A minibinder against the Fic protein of Paenibacillus mucilaginosus

A surface that mixes hydrocarbon with charge poses a double problem: a partner must cover the nonpolar groups while compensating any polar group it deprives of water. The cell division protein Fic from Paenibacillus mucilaginosus presents such a site, with aliphatic and aromatic side chains lying among charged residues and loop backbone.

The target sequence is: MDVRQEVTRLKVRLEQVEAAGSEIRLALRRKLQEDWIHHCHVLEGGSFTYRETVGFLREGLTVHGRTLREHQEIANRAAVIRGWDEVLKMDGLTEESLLDLHARLYEGISGLPFRPGACTSAHASAEVRALLERCREAQGRRHPVDTAAELHLGLMRQHPFPEGNGPVARLCMNWILEKEGYPSAVIRTEGRTEYVMALGQEDPRYLAGLIGQEVRQSLALQVLFAGGGMEDVTTEASR

The starting minibinder is: MSEDYEDMTSKEFFAMAQMFRKAGDAEGLEELLEAAQRRVERVEEAGEDVDDESVDESEMMELFIMLLKRFLRQLRS

A model of the two together, with the target as the first chain:
């Protein structure tokens, strides 16, 4: 079964399963958000371990030997990701919203060699707008996993910011997914090699495969925690 | 309970839990619950010497504990 067909099937099944206790769904959501924050940090070259990230996010435990900027970047990413419902209220992704997200990722950090919330040039600004328009026009005609991959890859190739392109691209990717009722994908450091190879391709299908696999795994967990069975989340190919 | 649960992946844990749930096997579910609890306790006792994969797995086992407790409540109602 194609991963797009599988994620669509699981999404439909999740909608049918009687809502589990909100307690366990909230706990799963918090774990996935912490995973997203941590893996984004490491993908961007950060040095926190998973335990250090979780300790900092949950208890404010600063890490000796790590920079103030690293702590601030993690805290800023957490503020955006933990407040994701506010981000989802946006009517659409515009250049303005991307610039706002970028500015929020660097809020309060002094001494940066670039201006947060600004593209590198008018040309970069125009390319971002064109990319966003193409992705908006594809809505309803393509599976959201494919649209999310195209947007993510496009932003990484256009490189509109001096820094922070990865975090912004992953935020936009997950905005597309969640607007269409799919869970966020967590690009994990264990898959860094495959992720970097996918980003090197002109064809977004490789990246869509990686995104689809993460979405599928998250959906499978949510179906199981909502009260579904293993028969709902298993295919012949996955057995 | 058997040490056989010590080597199971999260996917295998979920499959066993669903099998026991479907069969109405509360004893099997309680054995999985105890195994999940032991994994969490081991990571907590090991402290700073634990690698990231073990910490991540322990966090998942905490969610699994919540799920198993829910399954047991459902069987008893």
């Amino acid at each position: 079964m194609d991963v797009r067909q599988e994620v669509t099937r699981l999404k439909v099944r999740l909608e049918q399963v009687e809502a589990a206790g909100s307690e366990i769904r909230l706990a799963l959501r918090r774990k996935l958000q912490e995973d997203w924050i941590h893996h984004c940090h490491v993908l961007e070259g950060g040095s926190f371990t998973y335990r250090e990230t979780v300790g900092f996010l949950r208890e404010g435990l600063t890490v000796h030997g790590r920079t103030l900027r690293e702590h601030q970047e993690i805290a800023n990413r957490a503020a955006v990701i933990r407040g994701w419902d506010e981000v989802l209220k946006m009517d659409g992704l515009t250049e303005e919203s991307l610039l706002d997200l970028h500015a929020r990722l660097y809020e309060g950090i002094s001494g940066l060699p670039f201006r947060p919330g600004a593209c590198t040039s008018a040309h970069a600004s125009a390319e971002v707008r064109a990319l966003l328009e193409r992705c908006r026009e594809a809505q309803g005609r393509r599976h959201p996993v494919d649209t999310a991959a195209e947007l993510h890859l496009g932003l990484m190739r256009q490189h509109p910011f001096p820094e922070g392109n990865g975090p912004v691209a992953r935020l936009c990717m997950n905005w597309i997914l969640e607007k269409e009722g799919y869970p966020s994908a967590v690009i994990r450091t264990e898959g860094r090699t495959e992720y970097v190879m996918a980003l090197g391709q002109e064809d977004p299908r490789y990246l869509a495969g990686l995104i689809g696999q993460e979405v599928r795994q998250s959906l499978a967990l949510q179906v199981l925690f909502a009260g579904g069975g293993m028969e709902d989340v298993t295919t012949e190919a996955s057995r | 309970m058997s040490e056989d649960y010590e080597d199971m992946t999260s996917k295998e844990f979920f499959a066993m839990a669903q099998m026991f749930r479907k069969a109405g096997d509360a004893e099997g579910l309680e054995e999985l619950l105890e195994a999940a609890q032991r994994r969490v306790e081991r990571v907590e006792e090991a402290g700073e010497d634990v690698d990231d994969e073990s910490v991540d797995e322990s966090e998942m086992m905490e969610l699994f504990i919540m799920l198993l407790k829910r399954f047991l409540r459902q069987l008893r109602s």

The binder meets the target mainly through helix 4, with support from helix 2. Each mutant is compared with the reference, the best design up to that point. All structures and binding effects described here are computed estimates that await experimental confirmation.

If D56S is made, the binder is predicted to bind better. Asp56, on helix 4, forms a salt bridge with target Lys31 but lies near the like charge of target Asp35. Serine hydrogen-bonds to Lys31 and rests against target Tyr50, probably keeping a polar partner while escaping the repulsion. This mutant becomes the reference.

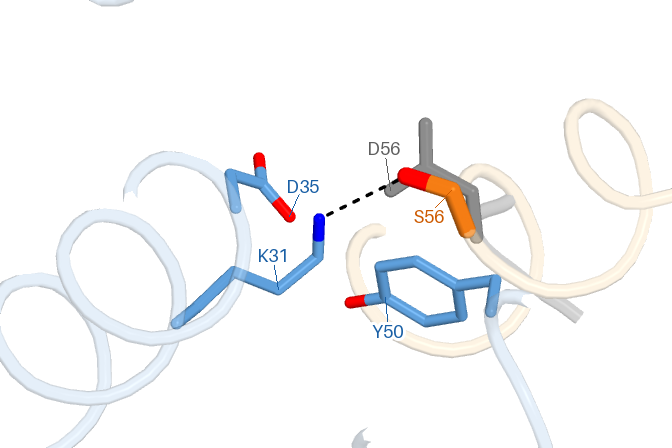
D56S is shown beside target Lys31, Asp35 and Tyr50, with the old side chain gray, the new one orange and target residues blue. These views use one predicted model apiece and draw its polar contacts as dashes; the discussion ignores those that don't recur across predictions.

Given G47A, S56N and R70V, the binder is predicted to bind worse. Asn56 keeps the partners of the serine, but loop residue 47 loses its backbone hydrogen bond to target Arg51, and Val70 reaches target Ile24 without the arginine's contact to Ala20. Either loss could contribute, and the reference stands.

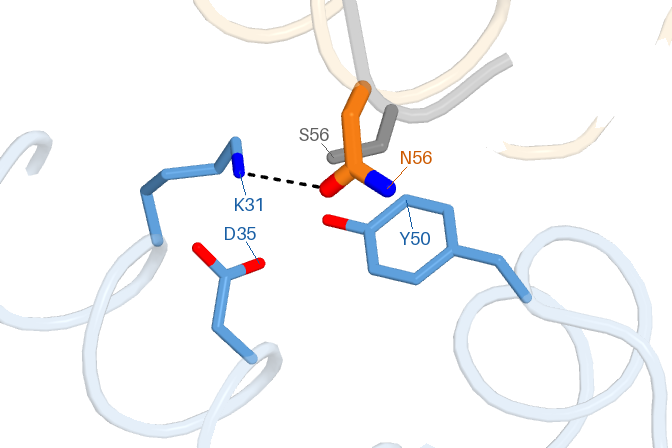
S56N is shown with target Lys31, Asp35 and Tyr50.

With L63I engineered into the binder, the target is expected to find it a tighter partner. Both isomers lie against target Ala27, Leu28, Lys31 and Phe225, so the different branching may simply fit this largely nonpolar patch better. A salt bridge also appears between binder Lys22 and target Glu231. The edit is kept.

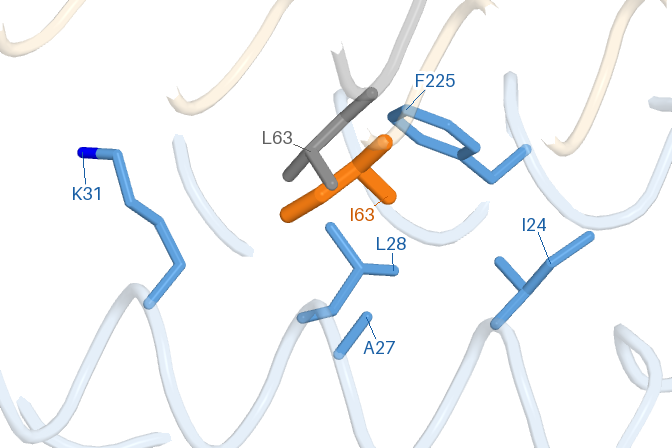
L63I is shown among target Ile24, Ala27, Leu28, Lys31 and Phe225.

Carrying R21K, the binder is modelled to bind much like the reference. Arg21, on helix 2, hydrogen-bonds to the backbone of target Gly227, whereas lysine finds no lasting partner, and the Lys22 salt bridge also goes. These links seem to be worth little here. The edit is not adopted.

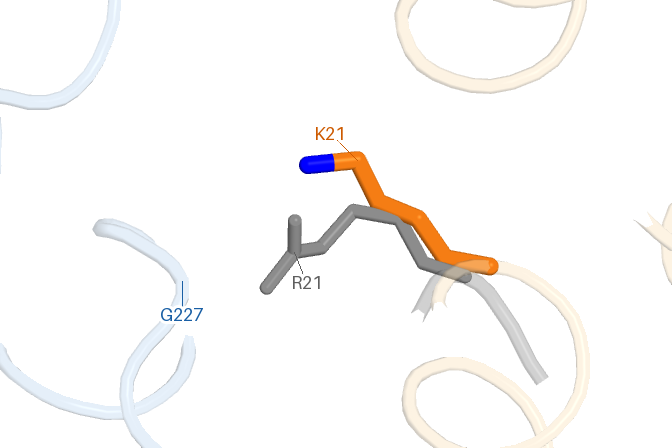
R21K is shown with target Gly227.

If M1S, M60T and F64Y are made together, predicted binding improves. Residue 1 stays out of the interface. Thr60 retains target Leu221 but gives up Leu28 and Lys31, while Tyr64 keeps an aromatic ring against target Phe225. On helix 2, Lys11 and Glu12 gain contacts with target Leu224 and Met230, respectively. No single edit can be credited, and all three pass into the reference.

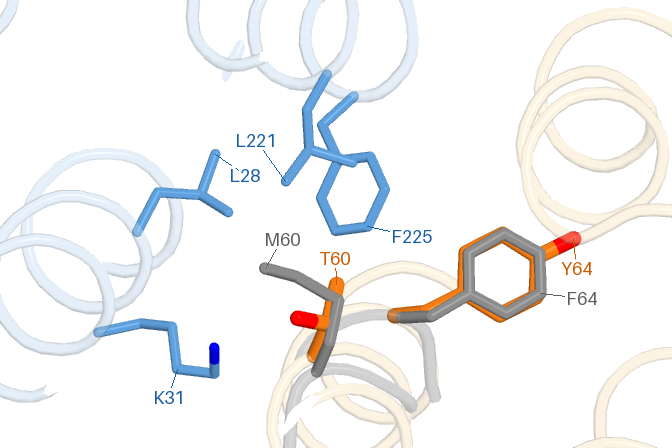
M60T and F64Y are shown with target Leu28, Lys31, Leu221 and Phe225.

If the binder is given M66G, it is expected to bind far worse. Met66, on helix 4, lies across target Glu23, Ile24 and Ala27. Glycine has no side chain to cover them, and its flexibility may also weaken the helix. Methionine stays.

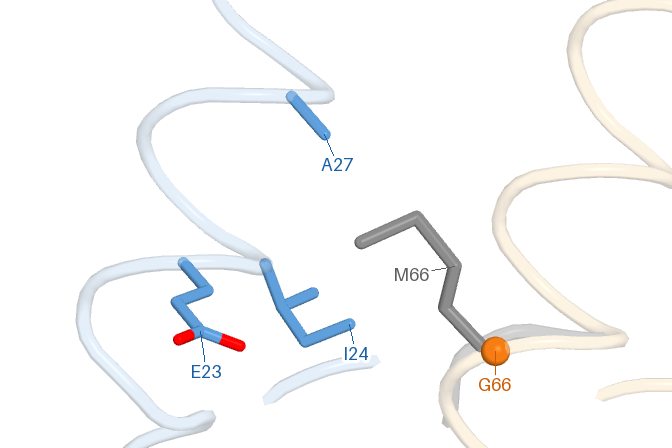
M66G is shown with target Glu23, Ile24 and Ala27.

Introducing Y64H makes the binder a looser partner in the prediction. Histidine still meets target Phe225, but the contacts of binder Lys11 and Glu12 with target Leu224 and Met230 disappear. A smaller, more polar ring probably suits this hydrophobic surface less well, and tyrosine is retained.

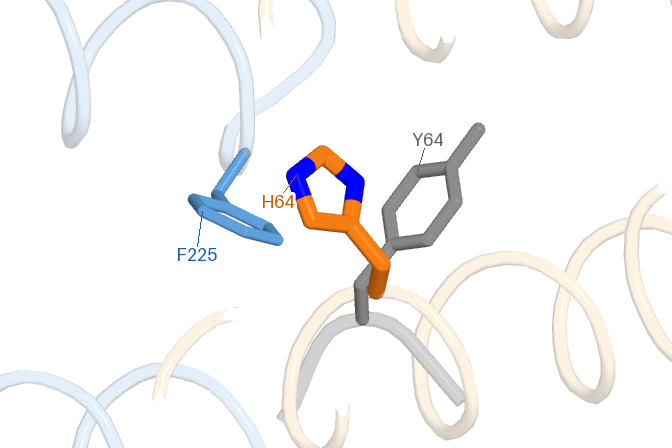
Y64H is shown with target Phe225.

Carrying R21K, L67A and Q74K, the binder is computed to bind better than the reference. The pose shifts. Lys21 hydrogen-bonds to the backbone of target Leu224 and Ala226 and touches Gly228, whereas Arg21 in the reference has no steady partner. Ala67 keeps target Phe225 but releases Ile24, and position 74, previously unengaged, forms a salt bridge with target Glu18. Binder Tyr64 also spreads onto target Leu221 and Leu224. Since R21K alone is neutral in the earlier design, any value it has probably depends on its surroundings. All three edits are carried forward.

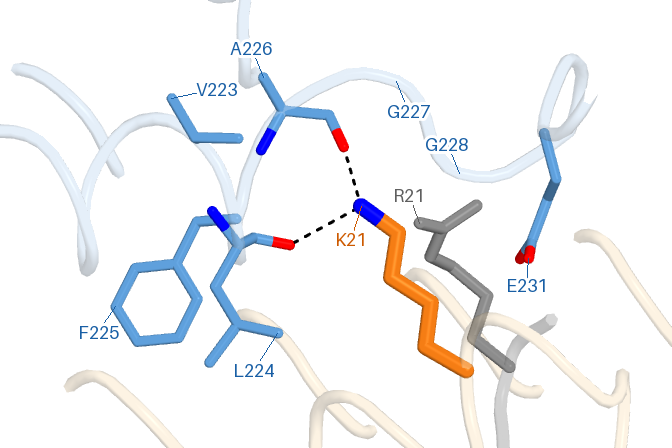
R21K is shown near target Leu224, Ala226 and Gly228, with the old binder laid onto the new pose.

If A17I, Y64E and R70Y are made, predicted binding is far worse. Residue 17 touches target Leu224 before and after. Glu64 keeps target Phe225 but loses Leu221 and Leu224, and Tyr70 trades a hydrogen bond to the backbone of target Gly227 for a glancing contact with Met230. A carboxylate against hydrocarbon is a plausible cost, though it is not isolated here. The mutant is discarded.

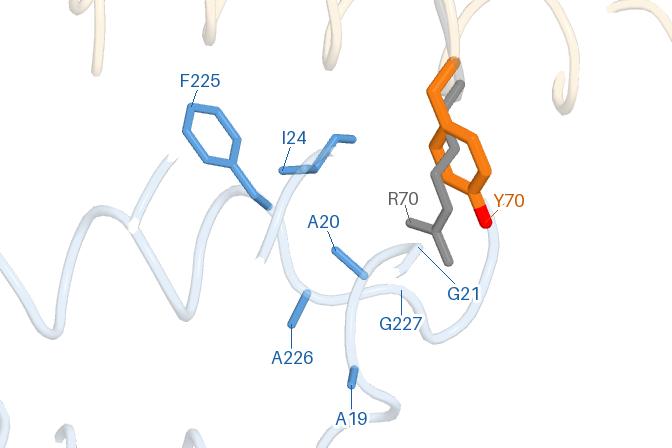
R70Y is shown with target Ala20, Ile24, Phe225 and Gly227.

Given F14L, K21R and M66I, the binder is expected to bind much less well. Leu14 preserves the contacts with target Ala220, Leu221 and Leu224. Arg21 bonds to the backbone of target Leu224 but not Ala226, and Ile66 only grazes target Ile24, leaving Glu23 and Ala27. That loss recalls M66G, although the other edits may share responsibility. None is kept.

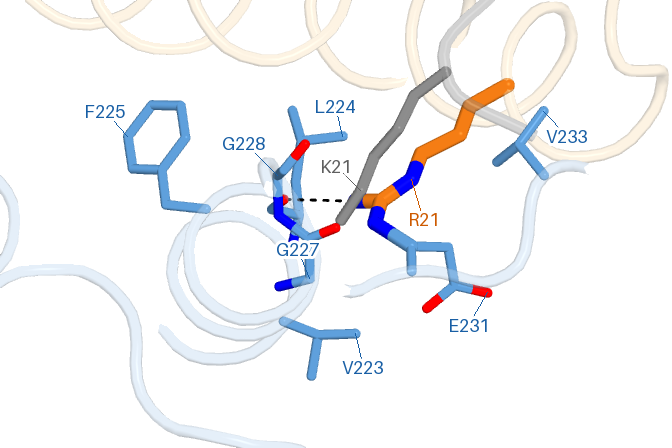
K21R is shown with target Val223, Leu224, Phe225 and Gly228.

With G47L built in, the target is predicted to find the binder a far looser partner. The backbone of Gly47 hydrogen-bonds to target Arg51, which leucine merely brushes. Alanine loses the same bond, suggesting that the loop needs a conformation or close approach that glycine allows. The reference is unchanged.

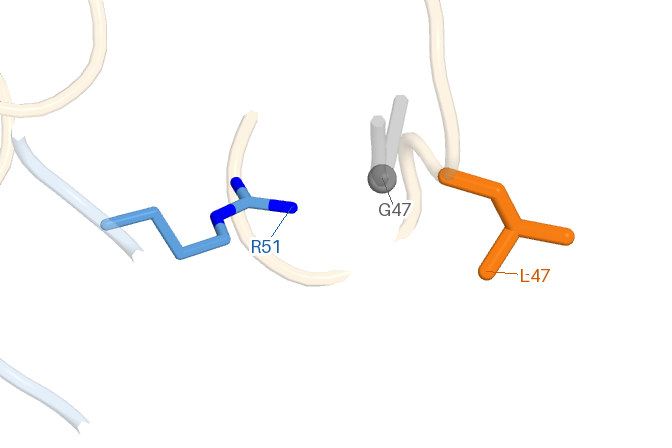
G47L is shown with target Arg51.

Carrying A23T, the binder has about the same computed affinity as the reference. Neither residue at this helix 2 position makes sustained contact with the target, which probably explains the indifference. Alanine remains.

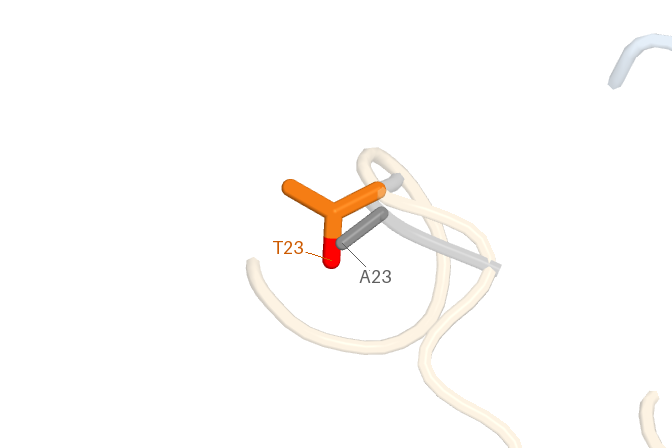
A23T is shown with no target residue near enough to be drawn.

If D52S is made, the binder is predicted to bind about equally well. Serine loses the contact with target Thr49 but still lies against Tyr50 and hydrogen-bonds to its backbone, so the charge appears dispensable. The reference keeps aspartate.

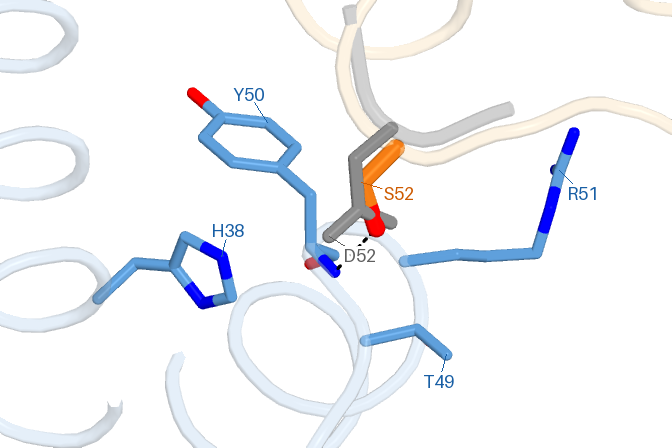
D52S is shown with target His38, Thr49, Tyr50 and Arg51.

If the binder is given K21H, M66K and A67L, it is expected to bind far worse. In the reference these positions engage, respectively, the target backbone at Leu224 and Ala226, the patch around Ile24, and Phe225. The mutant cannot be placed reliably on the target, so no new contacts can explain the result. It is set aside.

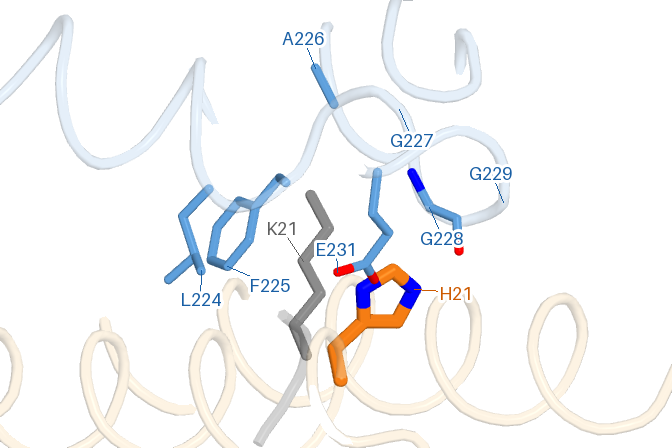
K21H is shown near target Leu224, Ala226 and Gly228, with the mutant laid onto the earlier design's pose.

Engineering in F71K yields a much looser partner in the model. Phe71, on helix 4, rests on target Phe225, whereas lysine hydrogen-bonds to the backbone of target Ala226. Binder Ile63, Tyr64 and Met66 also lose contact with target Phe225, Leu224 and Ala27, respectively. The ring seems to support a wider hydrophobic cluster that a hydrogen bond cannot replace, and it is retained.

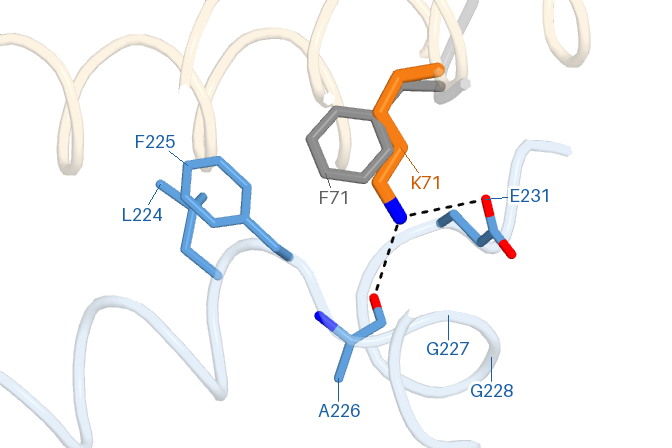
F71K is shown with target Leu224, Phe225 and Ala226.

Carrying M66L, the binder is predicted to bind about as well as the reference. Leucine loses target Ala27 but still covers Glu23 and Ile24, which glycine and isoleucine fail to do in their mutants. That coverage appears sufficient, but the edit is not adopted.

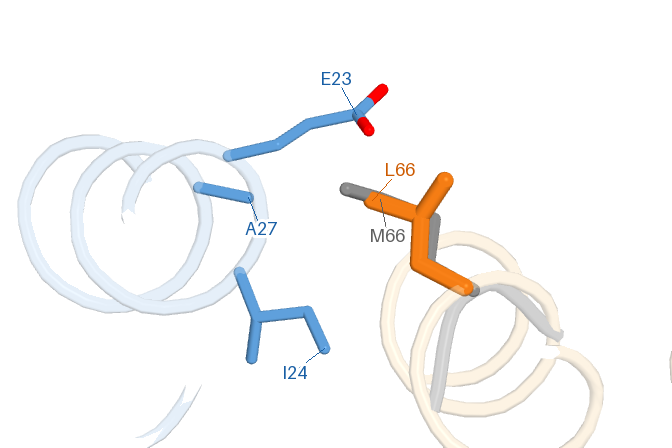
M66L is shown with target Glu23, Ile24 and Ala27.

The best design overall carries M1S, R21K, D56S, M60T, L63I, F64Y, L67A and Q74K. It is predicted to bind far better than the starting design, through a confidently modelled interface.

Its sequence is: SSEDYEDMTSKEFFAMAQMFKKAGDAEGLEELLEAAQRRVERVEEAGEDVDDESVSESETMEIYIMALKRFLRKLRS

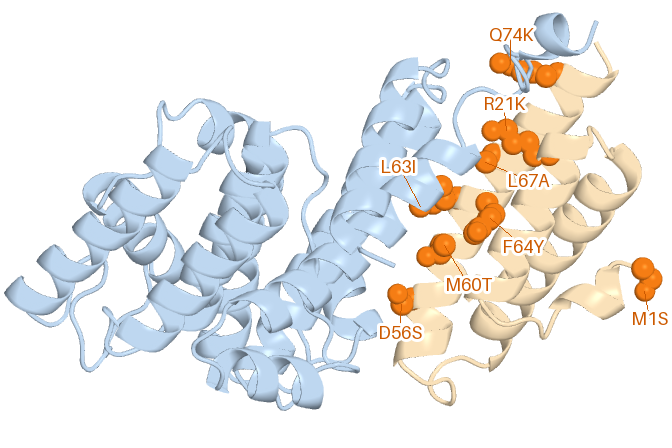
The whole final complex is shown with the target pale blue, the binder pale orange and the side chains that differ from the start as orange spheres.

The predictions favor a binder that covers two neighboring nonpolar patches on the target, one at Ile24, Ala27 and Leu28 and the other at Leu221, Leu224 and Phe225. Helix 4 does so with isoleucine at 63, a large aromatic ring at 64, methionine or leucine at 66 and phenylalanine at 71, supported by Phe14 on helix 2.

Around this core, the predictions favor glycine at binder position 47, a small hydrogen-bonding residue at 52 and a neutral serine at 56. Lys21, Ala67 and Lys74 are favored as a set, with the lysines reaching the target's backbone and its Glu18. The features to avoid are a negative charge beside target Asp35, a side chain at 47, lost coverage at 66, and more polar or charged replacements for the rings at 64 and 71.